Designing a nanobody against a MerR family regulator

The target is a MerR family transcriptional regulator from unclassified Gammaproteobacteria, possibly just one domain of it: MSDSRTYTIGEMAKEFEVTSRTLRLYEEEGLLIPERQGTRRIYSERNRVRLRLILRGKRLGWSLAEIKELFDLYDSSHGEEAQLELMLGKLEQRREMLEAQKRDIENALEDLERIVGNAQSALHQIKTG

The starting nanobody, numbered sequentially along its chain, is: QVQLVESGGGLVQAGGSLRLSCAASGSTSRYFQMGWYRQAPGKQRELVAAIYMYVLTDYADSVKGRFTLSRDNAKNTVYLQMNSLKPEDTAVYYCNVDADKAYWGQGTQVTVSS

Co-folded model of the target and the binder:
């Protein structure tokens, strides 16, 4: 079985609901390097998988630079232990940041509920006065 | 060179379960991706589930909650536990390994009868 399936920039953009400009940015940043046939960008299945990983990392709040570090670490010839230790460190940092954001959102919702309650009381007073 | 040995396919009634296995062996042990694709008659091959960079997993939306991918890193083997099977899961399932290049298994038939 051959994995010779390829994708145009338009097909990639449509599938992942991103712009062609975004895909060009990822190329400029060294994250997603398509093959060139003349002026056309040809994306492989490996490119498609990498784009999926980029978007997943962004959802977790990782910068493009951080995502690139993980790709470069994986592509290096050096030890799996070093790769995993670095990855675990970055994951722990991200987990802590997400926990803090969760607490901040919870606090904001409590504040909003108090504001809603005050507004409802004020409106009730107007309607009954 | 990477050799892929797939097993576990077969015929099962809707609601049933199957477990697929794929062992990778060869001159390289560094794998960017290990996982499963499937192809139903007349349709394009699609991703079912994969592990990237040893630890990151992904699933097709159509199989989330029903299929579980796991990996034995010491043996470079991935397993796909398929529960609550539906007739639309009927397809040839291909093991895929991405290392120095992409490698594909021969495929194993999964047939789910109603």
């Amino acid at each position: 079985m051959s994995d010779s399936r390829t994708y145009t920039i338009g097909e990639m953009a449509k599938e992942f609901e991103v712009t062609s400009r975004t895909l060009r940015l990822y190329e400029e940043e060294g994250l997603l390097i398509p093959e060139r046939q003349g002026t056309r960008r040809i994306y492989s299945e490996r490119n498609r998988v990498r784009l999926r990983l980029i978007l997943r990392g962004k959802r977790l709040g990782w910068s493009l630079a951080e995502i690139k570090e993980l790709f470069d670490l994986y592509d290096s010839s050096h030890g799996e232990e070093a790769q995993l230790e670095l990855m675990l460190g970055k994951l722990e940092q991200r987990r802590e940041m997400l926990e803090a954001q969760k607490r901040d959102i919870e606090n904001a919702l409590e504040d909003l509920e108090r504001i809603v309650g005050n507004a409802q009381s004020a409106l009730h007073q107007i309607k009954t006065g | 060179q990477v050799q892929l040995v797939e097993s576990g396919g077969g015929l099962v009634q809707a609601g049933g379960s199957l477990r697929l296995s794929c062992a990778a062996s060869g001159s390289t042990s560094r794998y960017f991706q290990m996982g499963w694709y499937r192809q139903a008659p007349g349709k394009q091959r699609e991703l079912v589930a994969a592990i990237y960079m040893y630890v990151l997993t992904d699933y097709a939306d159509s199989v989330k909650g029903r299929f579980t991918l796991s990996r034995d890193n010491a043996k470079n083997t991935v397993y796909l536990q398929m529960n609550s099977l539906k007739p639309e899961d009927t397809a040839v399932y291909y093991c895929n390994v991405d290392a120095d290049k992409a490698y594909w298994g021969q495929g194993t038939q999964v047939t789910v009868s109603s």

Every structure and binding outcome here comes from prediction, and none from measurement.

The first trial changes the nanobody's Phe32 to Pro in CDR1, along with Tyr52 to Phe and Asp58 to Asn in CDR2. Predicted binding is weaker. Neither version settles into a reliable pose, so there are no contacts to explain why. The starting sequence remains the template, the best design so far, on which each trial is built and against which it is judged.

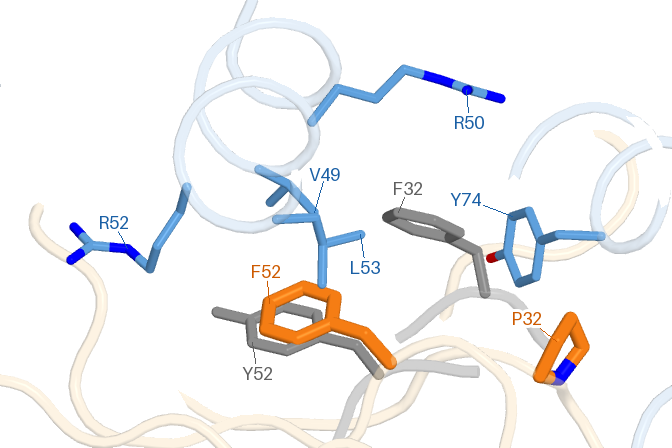
Phe32 to Pro and Tyr52 to Phe near the target's Val49, Arg50, Arg52, Leu53 and Tyr74, with old side chains in gray, new ones in orange and target residues in blue. These views use one predicted model apiece and draw its polar contacts as dashes; the text follows the consensus of the predictions, so the two can differ.

The second trial changes Tyr52 to Asp, and the modelled interaction gets much stronger. A credible pose appears, with the new aspartate resting against the target's Leu53 and forming a salt bridge with its Arg56. A short, acidic side chain probably suits this spot beside an arginine better than an aromatic ring does. Asp52 joins the template.

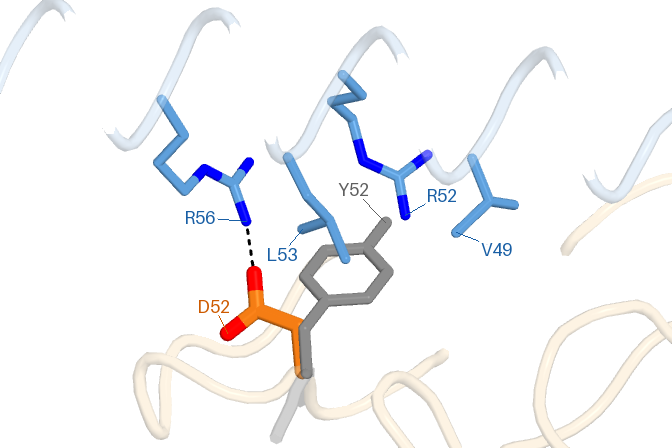
Tyr52 to Asp, with the target's Val49, Arg52, Leu53 and Arg56.

Next come Leu56 to Tyr in CDR2, and Asp98 to Asn and Asp100 to Ser in CDR3. Predicted binding is essentially unchanged. The tyrosine lies against the target's Arg56, as the leucine did. Asn98 still touches the target's Arg46 but cannot keep the salt bridge, while Ser100 makes a backbone hydrogen bond to that arginine, which Asp100 only grazed. These effects may cancel or may each be small, and the template stays as it is.

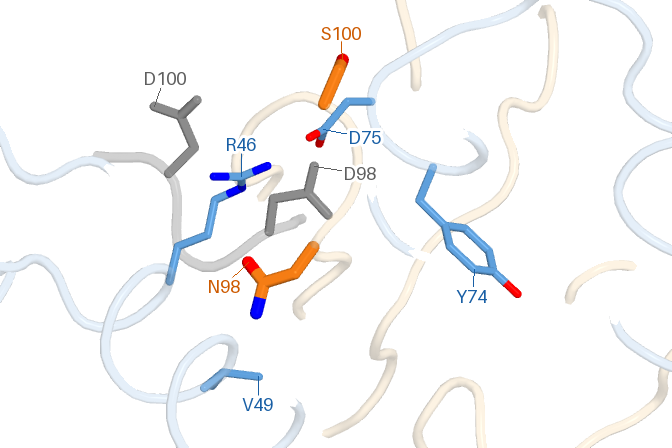
Asp98 to Asn and Asp100 to Ser, with the target's Arg46, Val49, Tyr74 and Asp75.

Lys101 to Arg, in CDR3, scores below the template. The lysine has no stable contact, and the arginine merely brushes the target's Asp3 and Ser4. Elsewhere, the nanobody's Arg30 trades the target's Tyr74 for Ser77, and its Tyr37 loses a hydrogen bond to the target's Glu45. Other contacts come and go too, leaving no clear cause, and the lysine stays.

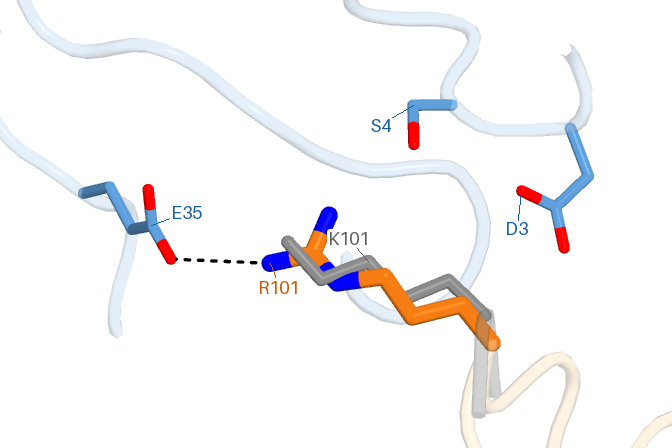
Lys101 to Arg, with the target's Asp3, Ser4 and Glu35.

The fifth trial makes Asp98 to Asn on its own, and predicted binding holds about level. The salt bridge to the target's Arg46 goes, but the packing remains and the nanobody's Asp100 gains a backbone hydrogen bond to the same residue. In this pose the charge at position 98 seems dispensable. The template keeps its aspartate.

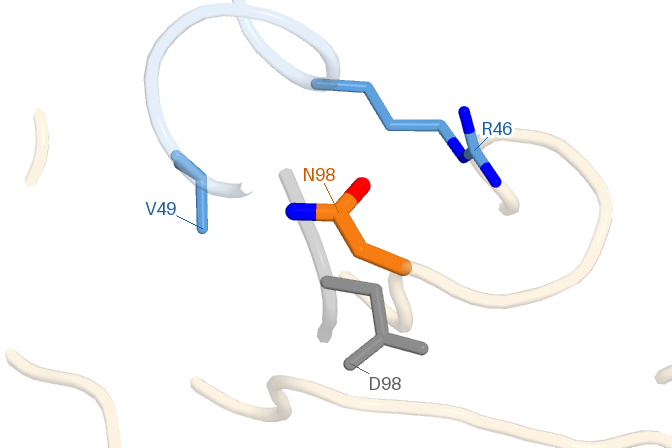
Asp98 to Asn, with the target's Arg46 and Val49.

The sixth trial combines Leu56 to Tyr, Asp100 to Ser and Ala102 to Ser, for a large predicted gain. Tyr56 still leans on the target's Arg56, but the pose shifts and CDR3 finds new partners. Ser100 hydrogen bonds to the target's Glu45, a likelier partner for a hydroxyl than for another acid. Ser102, where alanine had no lasting contact, bonds to Glu45 through both side chain and backbone, and also to the backbone of the target's Arg5.

The nanobody's Arg30, Tyr31 and Met53 gain backbone hydrogen bonds to the target's Arg46, Tyr74 and Gln83, respectively, while its Gln33 leaves the target's Val49 and its Tyr37 leaves Glu45. The first two mutations made no net difference alongside Asn98, which points toward Ser102, but it is never tested alone and may need the others. All three enter the template.

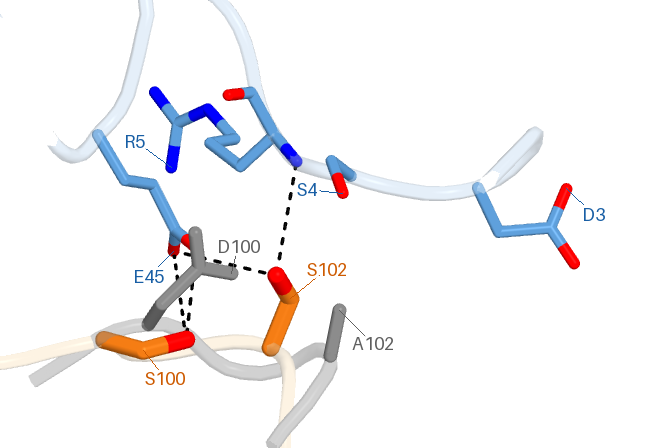
Ala102 to Ser and Asp100 to Ser, with the old binder laid onto the new pose beside the target's Asp3, Ser4, Arg5 and Glu45.

Asp58 to Thr, in CDR2, scores about the same as this new template. The aspartate's salt bridge to the target's Arg56 disappears, and threonine makes no steady contact in its place. The nanobody's Asp52 also pairs with that arginine, which may make a second acid redundant. Asp58 is retained.

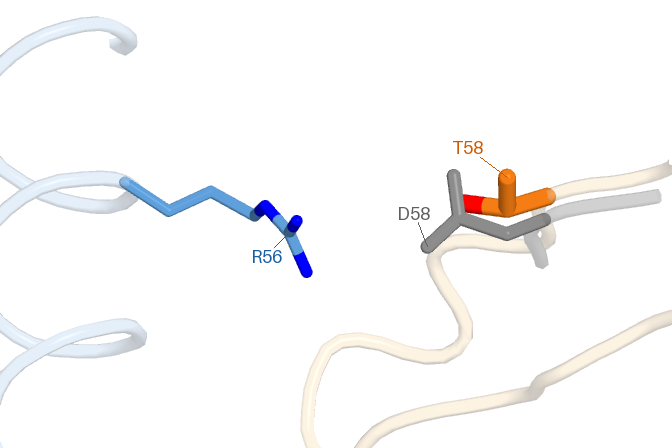
Asp58 to Thr, with the target's Arg56.

The eighth trial brings together Phe32 to Ile, Ala99 to Gly and Lys101 to Arg. Predicted binding is far weaker. Phe32 nestles among the target's Arg46, Val49, Arg50, Leu53, Phe71 and Tyr74, and the smaller isoleucine loses touch with Arg46 and Phe71. The backbone hydrogen bond at position 99 moves from the target's Arg48 to Arg46, and the one from position 101 to the target's Glu45 is lost. The pose shifts, undoing the backbone bonds gained in the sixth trial by the nanobody's Arg30, Tyr31 and Met53. Any of the mutations could be responsible, and none is kept.

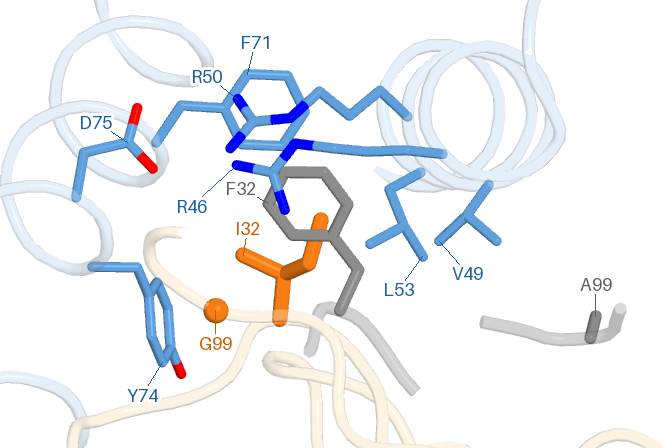
Phe32 to Ile and Ala99 to Gly, with target residues including Arg46, Val49, Leu53, Phe71 and Tyr74.

Phe32 to Trp, Met53 to Ser and Tyr56 to Arg are together predicted to impair binding severely. No dependable pose survives, so any explanation rests on the template. Tryptophan may crowd the site that phenylalanine fills, serine is too small to replace methionine against the target's Leu53, Leu70, Phe71 and Tyr74, and the new arginine would put a positive charge beside the target's Arg56. The template is unchanged.

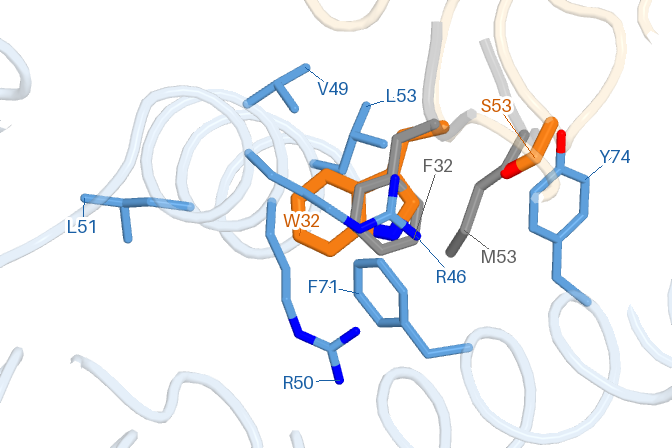
Phe32 to Trp and Met53 to Ser, with the variant laid onto the earlier pose near target residues including Arg50, Leu53, Phe71 and Tyr74.

With Val55 to Pro, in CDR2, the modelled interaction gets weaker. Valine lightly touches the target's Leu84 and Met87, and proline reaches only Leu84. So faint a contact hardly explains the result, though proline might also strain the loop that carries the nanobody's Met53 and Tyr54. Valine stays.

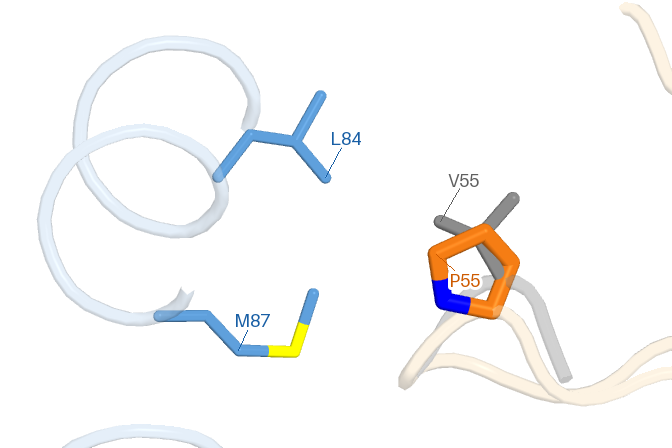
Val55 to Pro, with the target's Leu84 and Met87.

Lys101 to Pro gives a large predicted loss. In this template, the lysine makes a backbone hydrogen bond to the target's Glu45, although its charge sits close to the target's Arg48. Proline removes that repulsion, but it has no backbone NH to donate and holds no contact. The pose shifts, and the nanobody's Arg30 loses both its backbone bond to the target's Arg46 and its salt bridge to Glu80. The loop's backbone geometry seems to matter more than the awkward charge, and Lys101 remains.

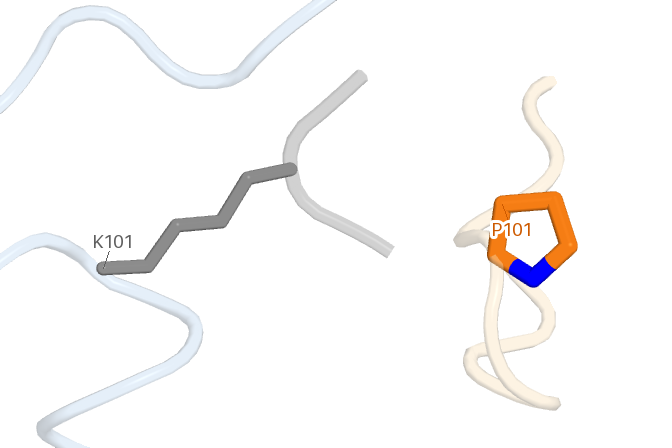
Lys101 to Pro, with the old binder laid onto the new pose and no target residue near enough to draw.

The twelfth trial changes Arg30 to Asn, Phe32 to Leu and Ser100 to Lys, and it scores far below the template. Asn30 still touches the target's Tyr74 but loses the links to Arg46 and Glu80. Leu32 keeps much of the phenylalanine's packing, though not with the target's Arg46 or Val49. Lys100 gives up the target's Glu45 for Arg46 and Asp75, and the pose moves. With both loops disturbed, the blame cannot be divided, and all three mutations are dropped.

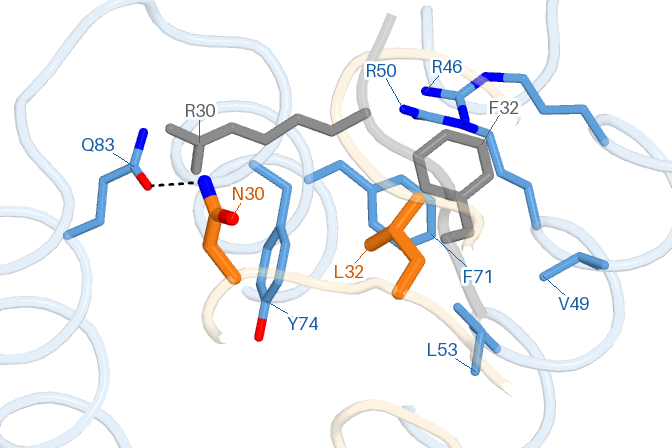
Phe32 to Leu and Arg30 to Asn, with target residues including Arg46, Val49, Leu53, Phe71, Tyr74 and Gln83.

Ser29 to Arg, Met53 to Val and Ser100 to Lys make predicted binding much weaker. Position 29 only swaps a glancing contact with the target's Arg46 for one with Glu80. Valine retains the target's Leu70 but loses Leu53, Phe71, Tyr74 and the backbone bond to Gln83, suggesting that methionine's reach is useful here. Lys100 again abandons the target's Glu45 in a shifted pose. No single mutation is isolated, and the template stands.

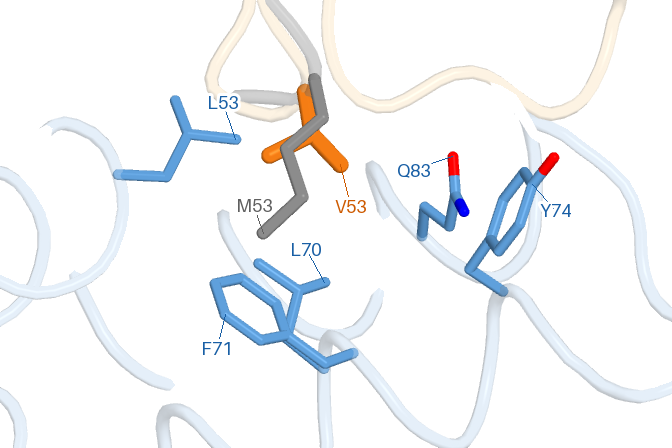
Met53 to Val, with the target's Leu53, Leu70, Phe71, Tyr74 and Gln83.

Asp98 to Met is predicted to impair binding sharply. Methionine lies against the target's Glu45, Arg46 and Val49, but the salt bridge to Arg46 is gone. As the pose shifts, the nanobody's Arg30 and Tyr31 lose their backbone bonds, and its Met53 leaves the target's Leu70. Since asparagine was tolerated in the earlier template, lost charge may not be the whole story: a longer, nonpolar side chain may fit poorly, or this pose may depend more on the bridge. Asp98 stays.

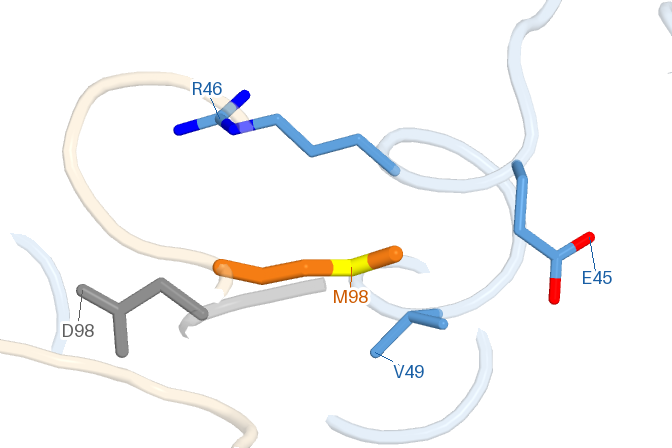
Asp98 to Met, with the old binder laid onto the new pose beside the target's Glu45, Arg46 and Val49.

Tyr31 to His, Phe32 to Gly and Ser100 to Thr together bring a large predicted loss. His31 preserves the backbone bond to the target's Tyr74, but Gly32 only skims Leu53 and Tyr74, and Thr100 touches the target's Glu45 without hydrogen bonding to it. The pose shifts here as well. The missing phenyl ring is a plausible cause, though the other mutations may contribute, and none is adopted.

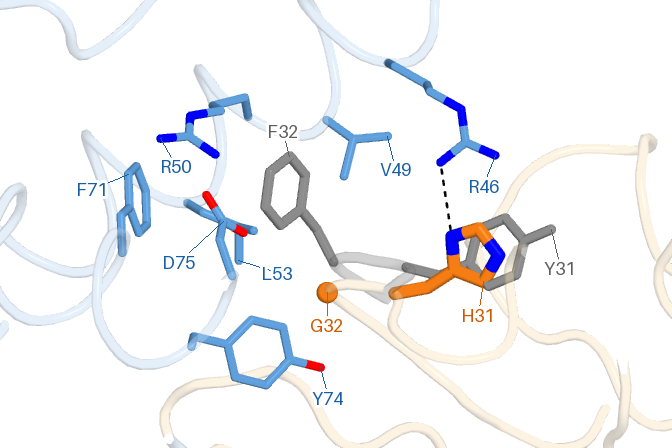
Phe32 to Gly and Tyr31 to His, with target residues including Arg46, Val49, Arg50, Leu53, Phe71 and Tyr74.

The best design overall comes from the sixth trial and carries Tyr52 to Asp, Leu56 to Tyr, Asp100 to Ser and Ala102 to Ser. It has a confidently modelled interface and far stronger predicted binding than the start: QVQLVESGGGLVQAGGSLRLSCAASGSTSRYFQMGWYRQAPGKQRELVAAIDMYVYTDYADSVKGRFTLSRDNAKNTVYLQMNSLKPEDTAVYYCNVDASKSYWGQGTQVTVSS

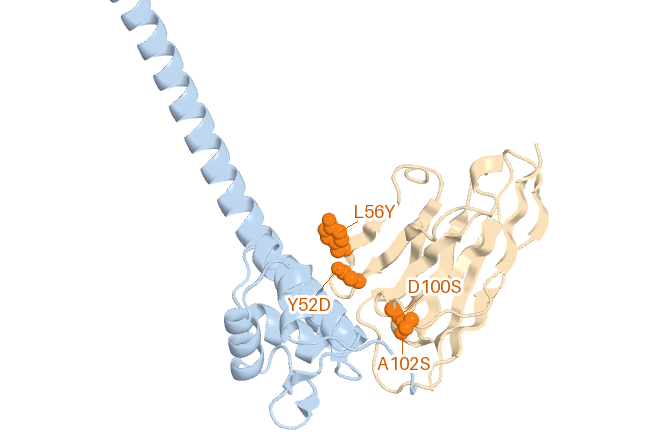
The whole final complex, with the target in pale blue, the nanobody in pale orange and the side chains that differ from the start as orange spheres.

For this target, the predictions favor a hydrophobic core with polar anchors around it. The nanobody's Phe32 and Met53 cover the helical patch around the target's Leu53, Phe71 and Tyr74, and its Tyr54 extends the packing to the target's Trp62 and Met87. Every variant replacing Phe32 or Met53 scores lower, though always with other mutations present.

Around that core, the models favor a short acid at nanobody position 52 for the target's Arg56, small hydroxyl side chains at 100 and 102 for the target's Glu45, and a short polar residue at 98, here aspartate, for the target's Arg46. The nanobody's Arg30 pairs with the target's Glu80, and its framework residues Arg71 and Asn73 hydrogen bond to the target's Tyr74. Position 58 appears able to do without its charge, and both leucine and tyrosine pack at 56. The predictions argue against proline at 55 or 101, arginine at 101, methionine at 98, and combinations that thin the core or pull CDR3 away from the target's Glu45.